Side-chain changes in a nanobody directed at Sphingomonas RelE

A lone cysteine sits in the helix that lines one side of the binding site on the target, the addiction module toxin RelE from Sphingomonas. Acidic residues precede it, a proline and a leucine lie just beyond, and a neighbouring strand and loop extend the site.

Target sequence: MRAIRWSREARADLTEIDDCYRPLNADYARRIGRKAIAASGFLALHPGAGELLPDRLIRKWRVAGTPYLILYRVEGSNLRVVRLIHAARDWTNFV

Starting nanobody (VHH) sequence: DVQLQASGGGSVQAGGSLRLSCVASQNISNFPGMGWYRQVPGSQRERVALIGGDKTAYAGSVEGRFTISRDNAKNSIYLQMNNLKPEDSAVYYCRAFANGSYWGQGTQVTVSS

Predicted starting complex, target first:
């Protein structure tokens, strides 16, 4: 049974997304948050589902129905969410 | 990395107007959002205005007096501040929401009675 761990940076990413969208569109902000959390739960059961990045242990996974990617890795009995990032931005500098 | 440069601050009498500008180092058309925040010494930064897509949001204390706008061709956002009050005096910061948050240098606004 794999525990899900959100890094400090990934938790800040969630807060940043909420800060941006909640005042503009509260329903969309909630949907992004729910889908990101659900995606992490799916990845805990299927840790190999994301695309493995070259020369790293980090994988990427698109949060369905949103423009966001989860960057994550498996650490023993844990799944670590490293970042939650917007796919239209250059995310290679955040790992 | 996104660099933001804020300008347009200054001193003005109550009832006056100022226009703040914030220029980004990158194309802003794909940013989820940008906005203006303000801070007085000893307090947290507070949201003043946001723009994202075709939507805007304002703090209640400035609604009807302040207008945020965006010019994608100039990679800029603006804050038109009308009918300024002494309580609007603060350092104003622009913020961009892009994988992480980026902040500009502050620009001081001082409104005297």
């Amino acid at each position: 049974m794999r525990a899900i761990r959100w890094s400090r940076e990934a938790r800040a990413d969630l807060t940043e997304i909420d800060d941006c969208y909640r005042p503009l569109n509260a329903d969309y902000a909630r949907r992004i948050g729910r889908k990101a959390i659900a995606a992490s739960g799916f990845l805990a059961l299927h840790p190999g589902a994301g695309e493995l990045l070259p020369d790293r242990l980090i994988r990427k996974w698109r949060v369905a129905g949103t423009p966001y990617l989860i960057l994550y890795r498996v650490e023993g009995s844990n799944l670590r969410v490293v970042r939650l990032i917007h796919a239209a931005r250059d995310w290679t500098n955040f790992v | 990395d996104v660099q933001l440069q804020a300008s347009g601050g200054g001193s003005v009498q109550a009832g006056g107007s100022l226009r703040l500008s914030c220029v980004a180092s990158q194309n802003i058309s794909n940013f989820p959002g940008m906005g203006w925040y303000r801070q007085v010494p000893g307090s947290q930064r507070e949201r003043v205005a946001l723009i994202g897509g075709d939507k805007t949001a304002y703090a209640g204390s400035v609604e009807g007096r302040f207008t945020i706008s965006r010019d994608n061709a100039k990679n800029s956002i603006y804050l038109q501040m009308n009918n300024l009050k002494p309580e609007d005096s603060a350092v104003y910061y622009c913020r961009a929401f892009a994988n992480g948050s980026y902040w500009g240098q502050g620009t001081q606004v001082t409104v005297s009675s």

All structures and outcomes here are computed predictions, and none has been tested experimentally. Numbering is sequential along each chain and follows no antibody scheme. Initially, the binder's CDR3 spans target E16, D19, C20 and the region around H86, CDR2 rests against target P23 to N25, and CDR1 reaches target Y21, H86 and R89. Each variant is made from the best design so far, called the incumbent.

Variant 1. F31Q replaces a CDR1 phenylalanine that lies against target R89. Predicted affinity falls sharply relative to the incumbent. No reliable binding pose emerges, so the new contacts are unknown. The ring may support the loop's shape or its fit against the arginine.

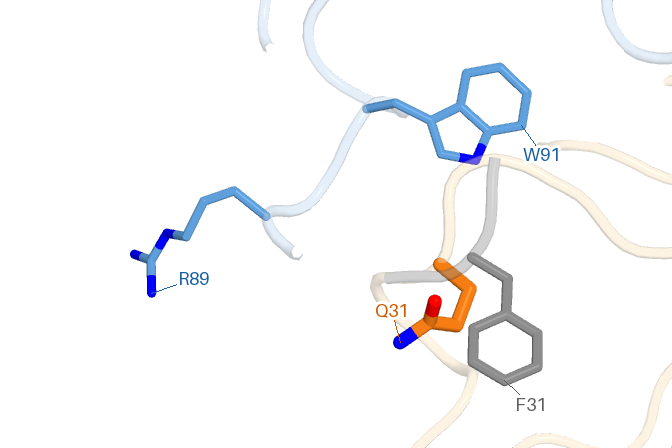
F31Q near target R89 and W91, with the old side chain in gray, the new one in orange and target residues in blue. Throughout, dashed lines are the polar contacts of just the one model drawn; the discussion ignores those that don't recur across predictions.

Variant 2. S101I changes a CDR3 serine that hydrogen-bonds to target E16 through both backbone and side chain. The modelled complex is likely much looser than the incumbent's, and its geometry is uncertain. Isoleucine has no hydroxyl to offer the carboxylate, and its branched bulk may also obstruct the backbone bond.

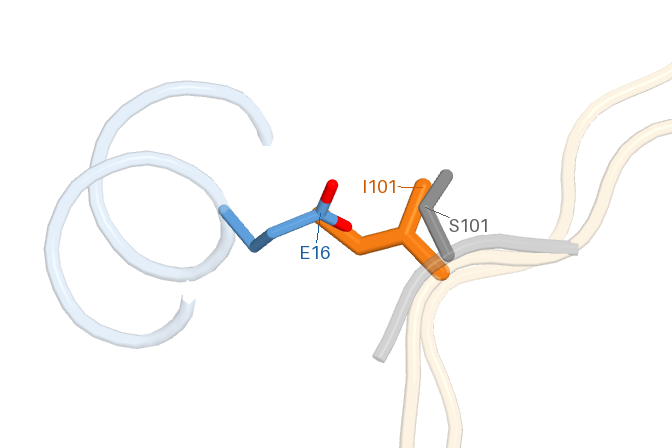
S101I beside target E16, with the variant laid onto the earlier design's pose.

Variant 3. R95H, F97R and G100K alter CDR3 together. Binder R95 forms salt bridges with target E16 and D19, F97 rests on target D19 and C20, and G100 grazes target E16. The variant is predicted to perform far worse than the incumbent and cannot be placed reliably. Offering new basic residues to the acidic helix apparently does not compensate, although no single change can be blamed.

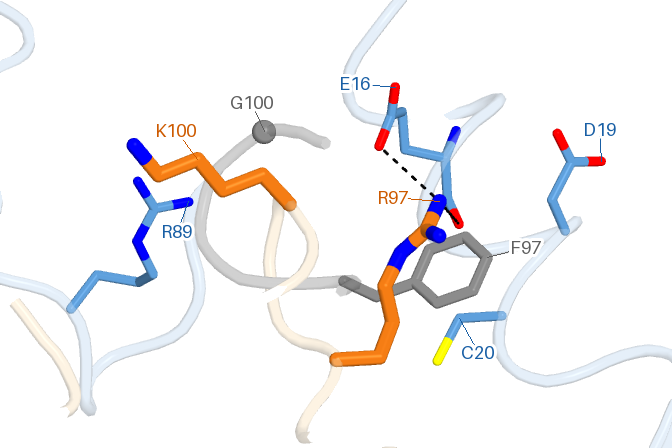
F97R and G100K with target E16, D19, C20 and R89.

Variant 4. G100F puts an aromatic ring on the CDR3 glycine that skims target E16. By prediction, this may make the binder less potent than the incumbent. The ring contacts target R83 and F94, but binder N99 loses its hydrogen bond to the target H86 backbone, and binder S101 loses its side-chain bond to target E16. The added packing probably costs its neighbours more than it contributes.

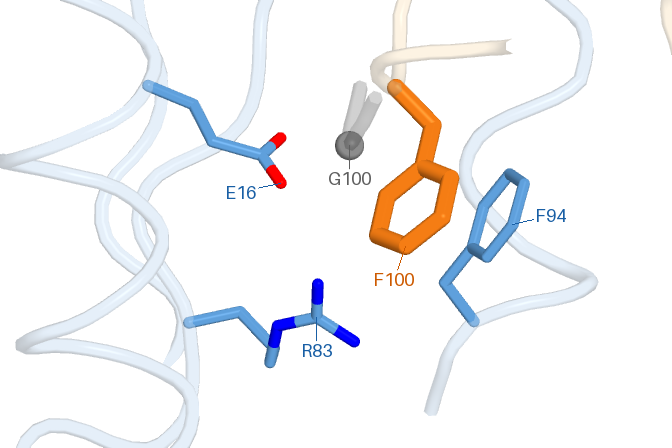
G100F with target E16, R83 and F94.

Variant 5. N99H replaces a CDR3 asparagine that contacts target I85, H86, R89 and F94 and hydrogen-bonds to the H86 backbone. Computed affinity decreases relative to the incumbent. Histidine retains only the F94 contact, and binder S101 loses its side-chain bond to target E16. A rigid ring seems unable to substitute for an amide beside this strand.

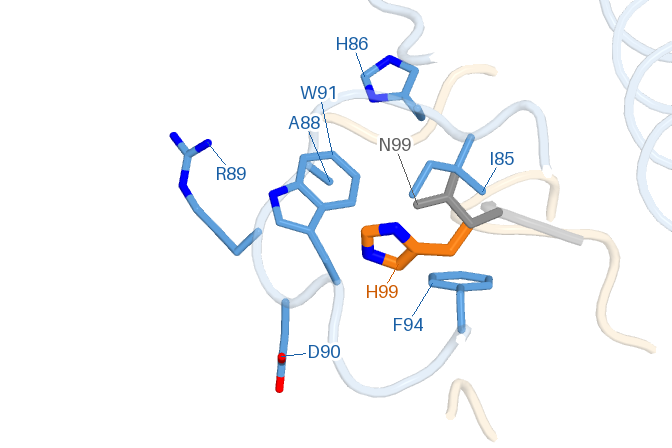
N99H with target I85, H86, R89, F94 and nearby residues.

Variant 6. N27D, G52S and F97I change one residue in each CDR. Binder N27 and G52 only brush target R89 and L24, respectively, while F97 covers target D19 and C20. The predicted complex is likely far looser than the incumbent's, with no dependable pose. Losing the flat ring against the helix is a plausible cause, but the other changes may contribute.

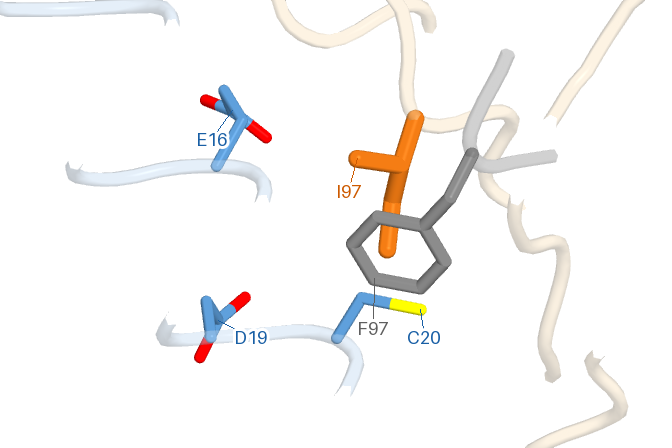
F97I with target E16, D19 and C20.

Variant 7. T56N in CDR2 joins A98V and Y102A in CDR3, at positions in marginal contact with target L24, R89 and F94, respectively. The variant is predicted to perform on par with the incumbent and is not kept. Binder V98 makes a backbone hydrogen bond to target E16, N56 remains peripheral, and A102 has no consistent contact. These side chains appear to matter little in this design, unless their effects cancel.

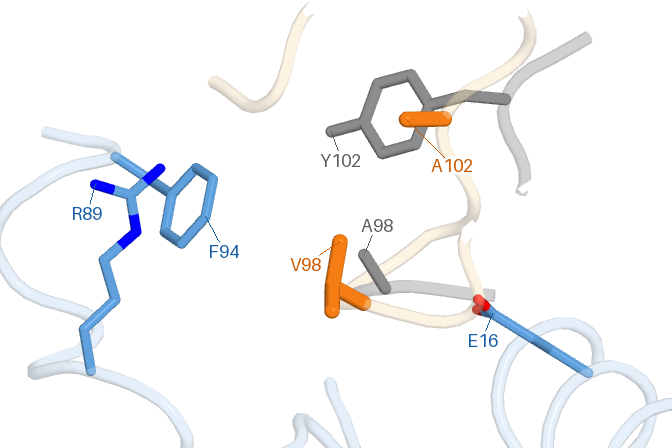
A98V and Y102A with target E16, R89 and F94.

Variant 8. G100P exchanges the CDR3 glycine near target E16 for proline. The change is expected to make the binder more potent, and this variant becomes the incumbent. Proline rests on target F94, the backbones of binder A98 and N99 gain hydrogen bonds to target E16, and N99 also bonds to target D13. Proline restricts backbone rotation and may hold the loop in a shape that presents these polar groups.

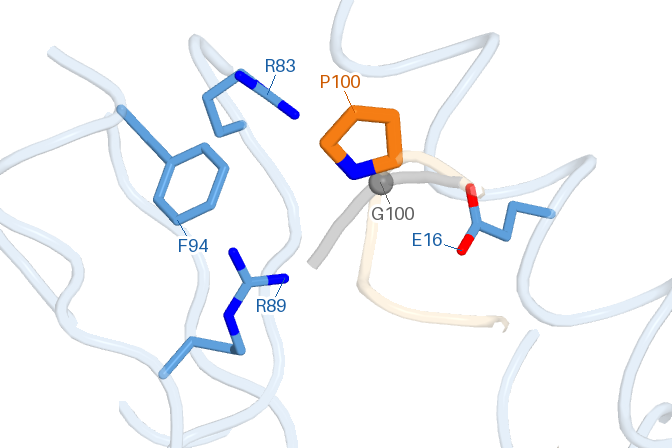
G100P with target E16, R83, R89 and F94.

Variant 9. G33A, F97Y and P100S come together. Binder G33 in CDR1 grazes target C20, F97 contacts target E16, D19 and C20, and P100 meets target F94. Predicted affinity drops far below the incumbent's. Binder A33 lightly touches target C20 and L24, Y97 keeps only C20, and S100 hydrogen-bonds to target R83. Binder N99 loses its bonds to target D13 and E16, which suggests a cost of removing proline, though that change is not isolated.

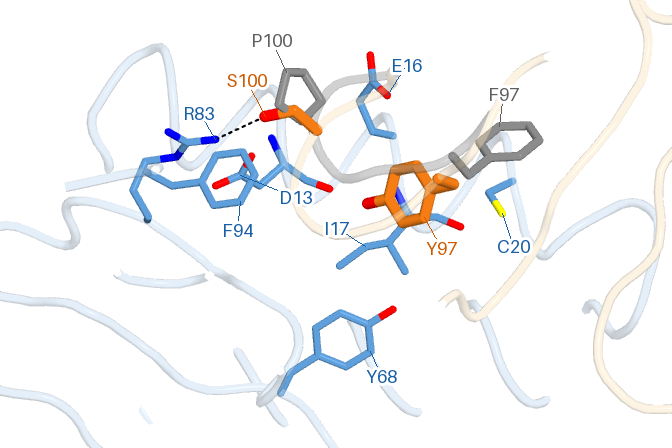
F97Y and P100S with target residues including D13, E16, C20, R83 and F94.

Variant 10. P32K, L50I and S101G span all three CDRs. Binder P32 contacts target C20 and Y21, L50 covers target P23 and L24, and S101 bonds to target E16. The modelled complex is likely much looser than the incumbent's. Binder I50 keeps its partners, but K32 retains only target Y21, G101 retains only the backbone bond, and N99 releases target D13. New salt bridges, from binder R47 to target D19 and binder R95 to target E16, apparently cannot offset these losses.

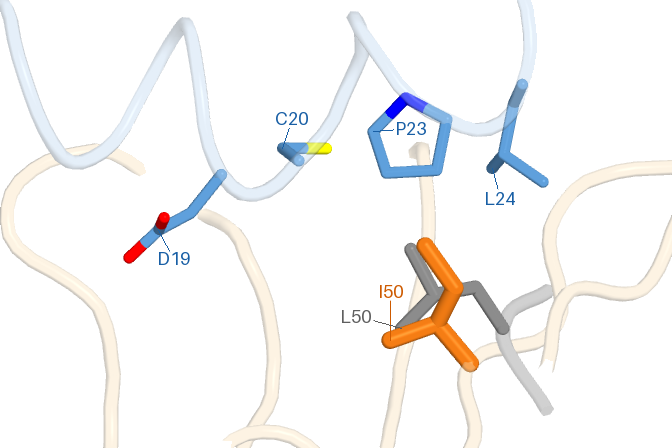
L50I with target D19, C20, P23 and L24.

Variant 11. P32M and G33T change CDR1 beside target C20 and Y21, while N99Q lengthens a CDR3 residue hydrogen-bonded to target D13, E16, H86 and R89. The variant is predicted to perform better than the incumbent and replaces it, with G100P retained. Binder Q99 bonds to target D13 and the backbones of L84 and H86, while nestling against target E16, I17, Y68 and I85. Binder T33 meets target C20, whereas M32 has no persistent contact. Binder P100 and Y102 engage target R89, and binder R95 switches its salt bridge from target D19 to E16. The longer amide plausibly spans helix and strand more fully, but credit cannot be divided among the three changes.

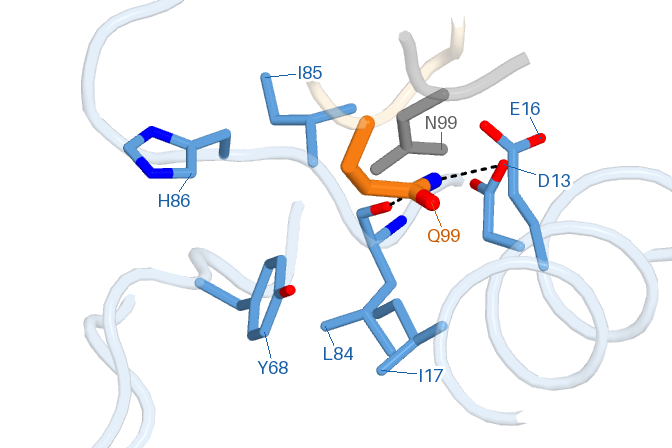
N99Q with target D13, E16, I17, Y68, L84, I85 and H86.

Variant 12. L50Y replaces the CDR2 leucine lying on target P23 and L24. The prediction is a much less potent binder than the incumbent. Tyrosine reaches the same residues, yet binder K55 loses target L24, binder R95 loses its salt bridge to target E16, and binder Q99 loses target Y68. The larger ring may push the surfaces out of alignment.

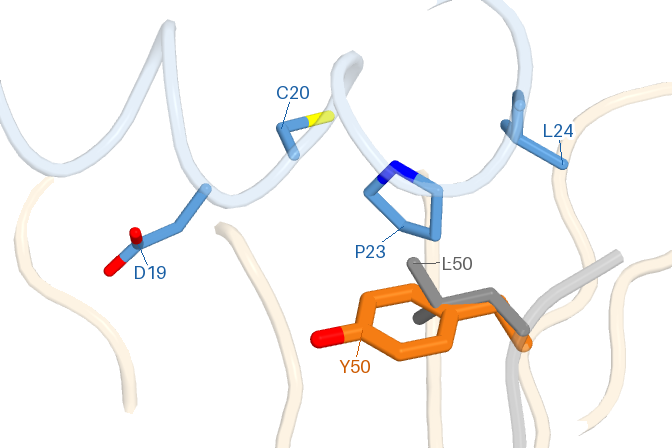
L50Y with target D19, C20, P23 and L24.

Variant 13. T33I changes the CDR1 threonine that sits against target C20. Computed affinity decreases greatly relative to the incumbent. Isoleucine contacts target C20, Y21 and L24, but binder F97 loses target D19, binder A98 loses its backbone bond to target R89, and binder Q99 loses target Y68. Extra bulk here seems to disturb the seating of CDR3.

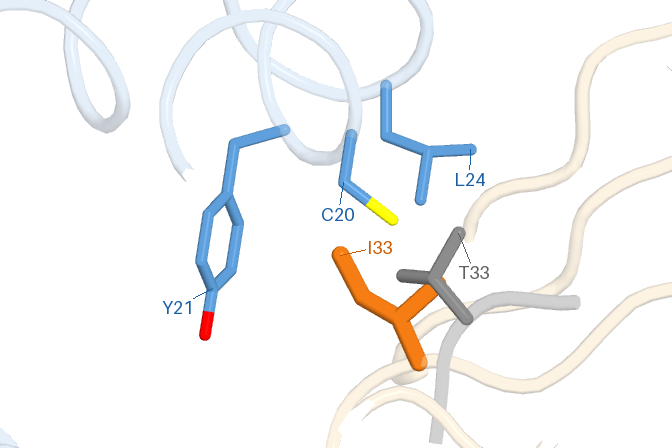
T33I with target C20, Y21 and L24.

Variant 14. G52D, R95K and Y102H alter the glycine bordering target L24, the arginine paired with target E16, and the tyrosine that lies against and hydrogen-bonds to target R89. The predicted complex is likely far looser than the incumbent's. No trustworthy pose is available to explain the result. Keeping a positive charge at binder position 95 is not enough in this combination.

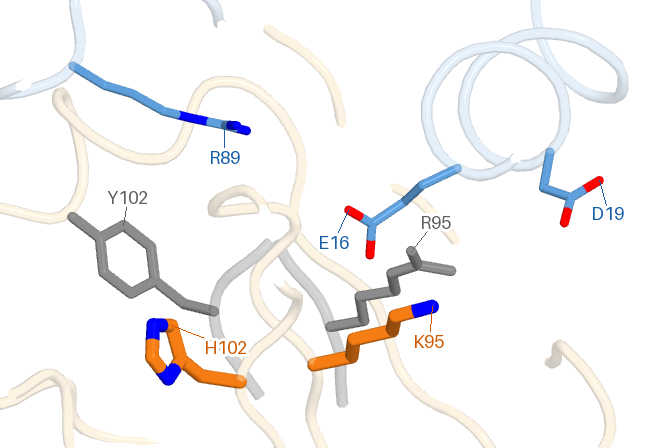
R95K and Y102H with target E16, D19 and R89.

Variant 15. T33M substitutes a long, flexible side chain for the threonine on target C20. The variant is predicted to perform far worse than the incumbent. Methionine contacts target Y21 and L24 instead, and the binder shifts. CDR1 gains contacts with target H86, while binder A57 leaves target P23, binder F97 leaves target D19, and the salt bridge to target E16 breaks. As with isoleucine, the space appears too small.

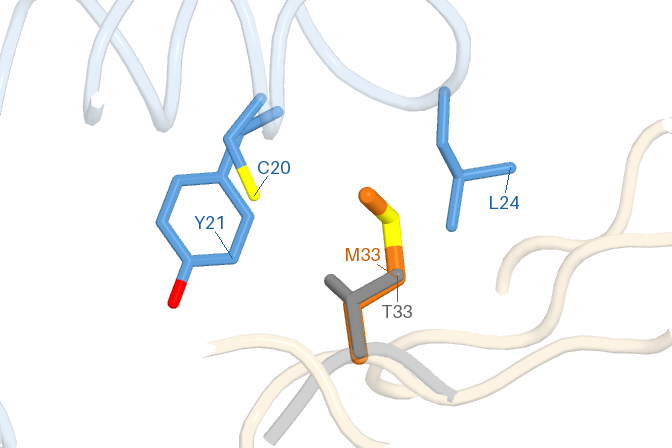
T33M with target C20, Y21 and L24, with the old binder laid onto the new pose.

Variant 16. T33S, G52A and Y102G affect the threonine on target C20, the glycine near target L24 and the tyrosine on target R89. Together they are expected to leave the binder much less potent than the incumbent. Binder S33 and A52 make only glancing contacts, and G102 makes no steady one. The salt bridge to target E16 and the bond from binder Q99 to target D13 also disappear. Reduced packing at binder positions 33 and 102 may be responsible.

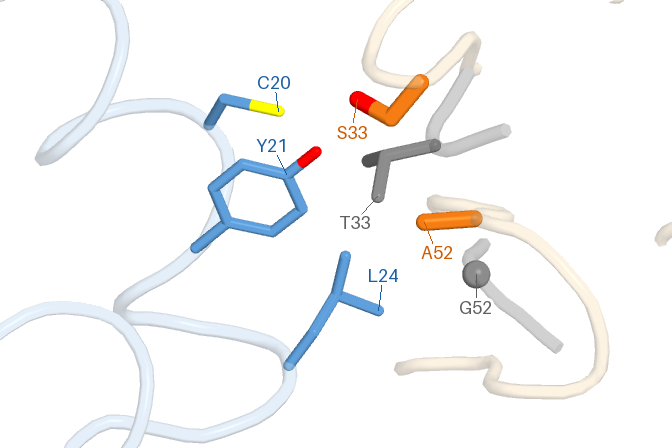
T33S and G52A with target C20, Y21 and L24.

Variant 17. G52R and A57G change CDR2 residues that respectively skim target L24 and rest on target P23, while F97K replaces the ring over target D19 and C20. Predicted affinity falls steeply relative to the incumbent, and the pose is unresolved. Lysine may be a poor substitute for the aromatic surface despite the nearby acids, although the CDR2 changes could also account for the loss.

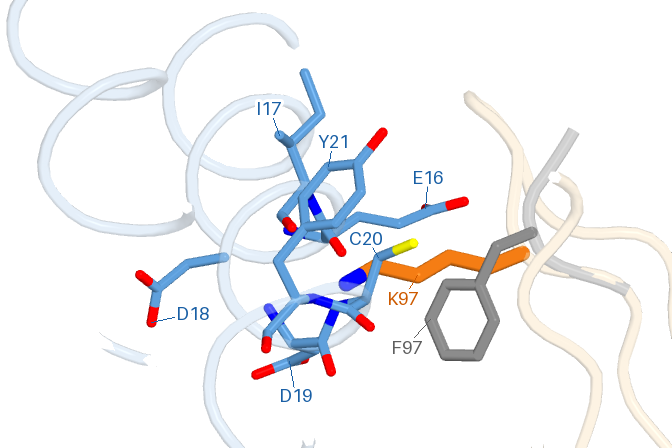
F97K beside target E16 through Y21, with the variant laid onto the earlier design's pose.

Variant 18. T33G, R95I and F97L change three residues facing the target helix at C20, E16 and D19. The modelled complex is likely much looser than the incumbent's. The binder moves, leaving G33 at the edge of target Y21 and L24, I95 without a stable partner, and L97 on target C20 and Y21. Binder L50 loses target P23, and binder Q99 loses its bond to the target L84 backbone. The replaced residues probably help position the binder as a group.

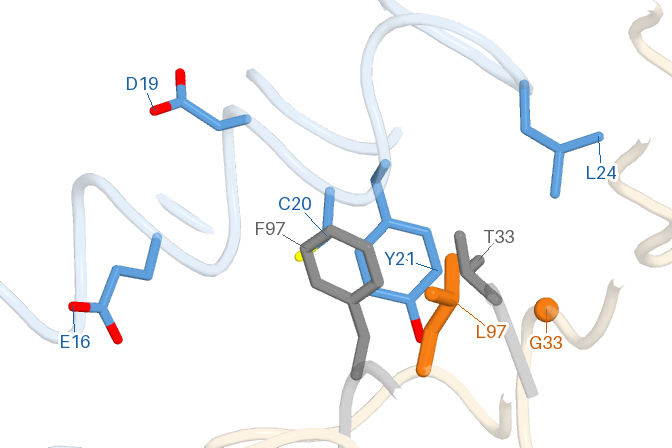
F97L and T33G with target E16, D19, C20, Y21 and L24.

The best design overall is variant 11, which carries P32M, G33T, N99Q and G100P. It is predicted to bind far better than the starting nanobody, and its interface is modelled with confidence.

Final sequence: DVQLQASGGGSVQAGGSLRLSCVASQNISNFMTMGWYRQVPGSQRERVALIGGDKTAYAGSVEGRFTISRDNAKNSIYLQMNNLKPEDSAVYYCRAFAQPSYWGQGTQVTVSS

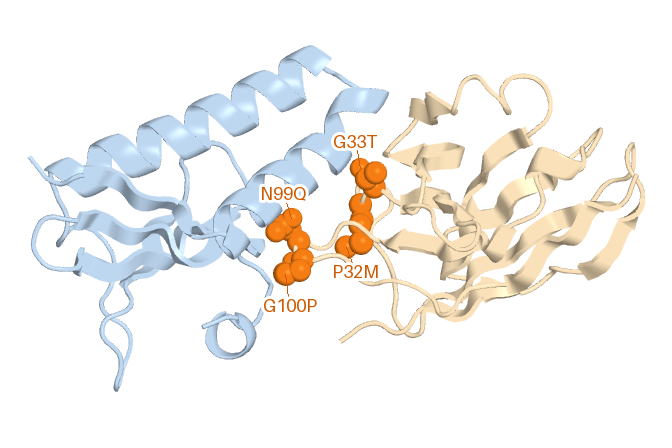
The whole final complex, with the target in pale blue, the binder in pale orange and side chains that differ from the start as orange spheres.

The predictions favor a binder whose CDR3 links the target's acidic helix to the neighbouring strand. At binder position 99 they favor an amide, with glutamine reaching both target D13 and the backbones of L84 and H86. Proline suits position 100, against target F94. Binder S101 supplies a small hydroxyl and R95 a salt bridge to target E16, while binder F97 covers target D19 and C20 and Y102 engages target R89. Every variant that replaces R95 or F97 fares far worse, although neither is changed alone.

Beside this core, the predictions favor compact packing, with threonine at binder position 33 against target C20 and leucine at position 50 against target P23 and L24. They also support keeping binder F31, whose role the final contacts do not explain. They disfavor larger side chains at positions 33 and 50, aromatic rings at 99 and 100, and a branched hydrophobic residue at 101. Added packing or charge is best avoided wherever it costs CDR3 its hydrogen bonds to the target.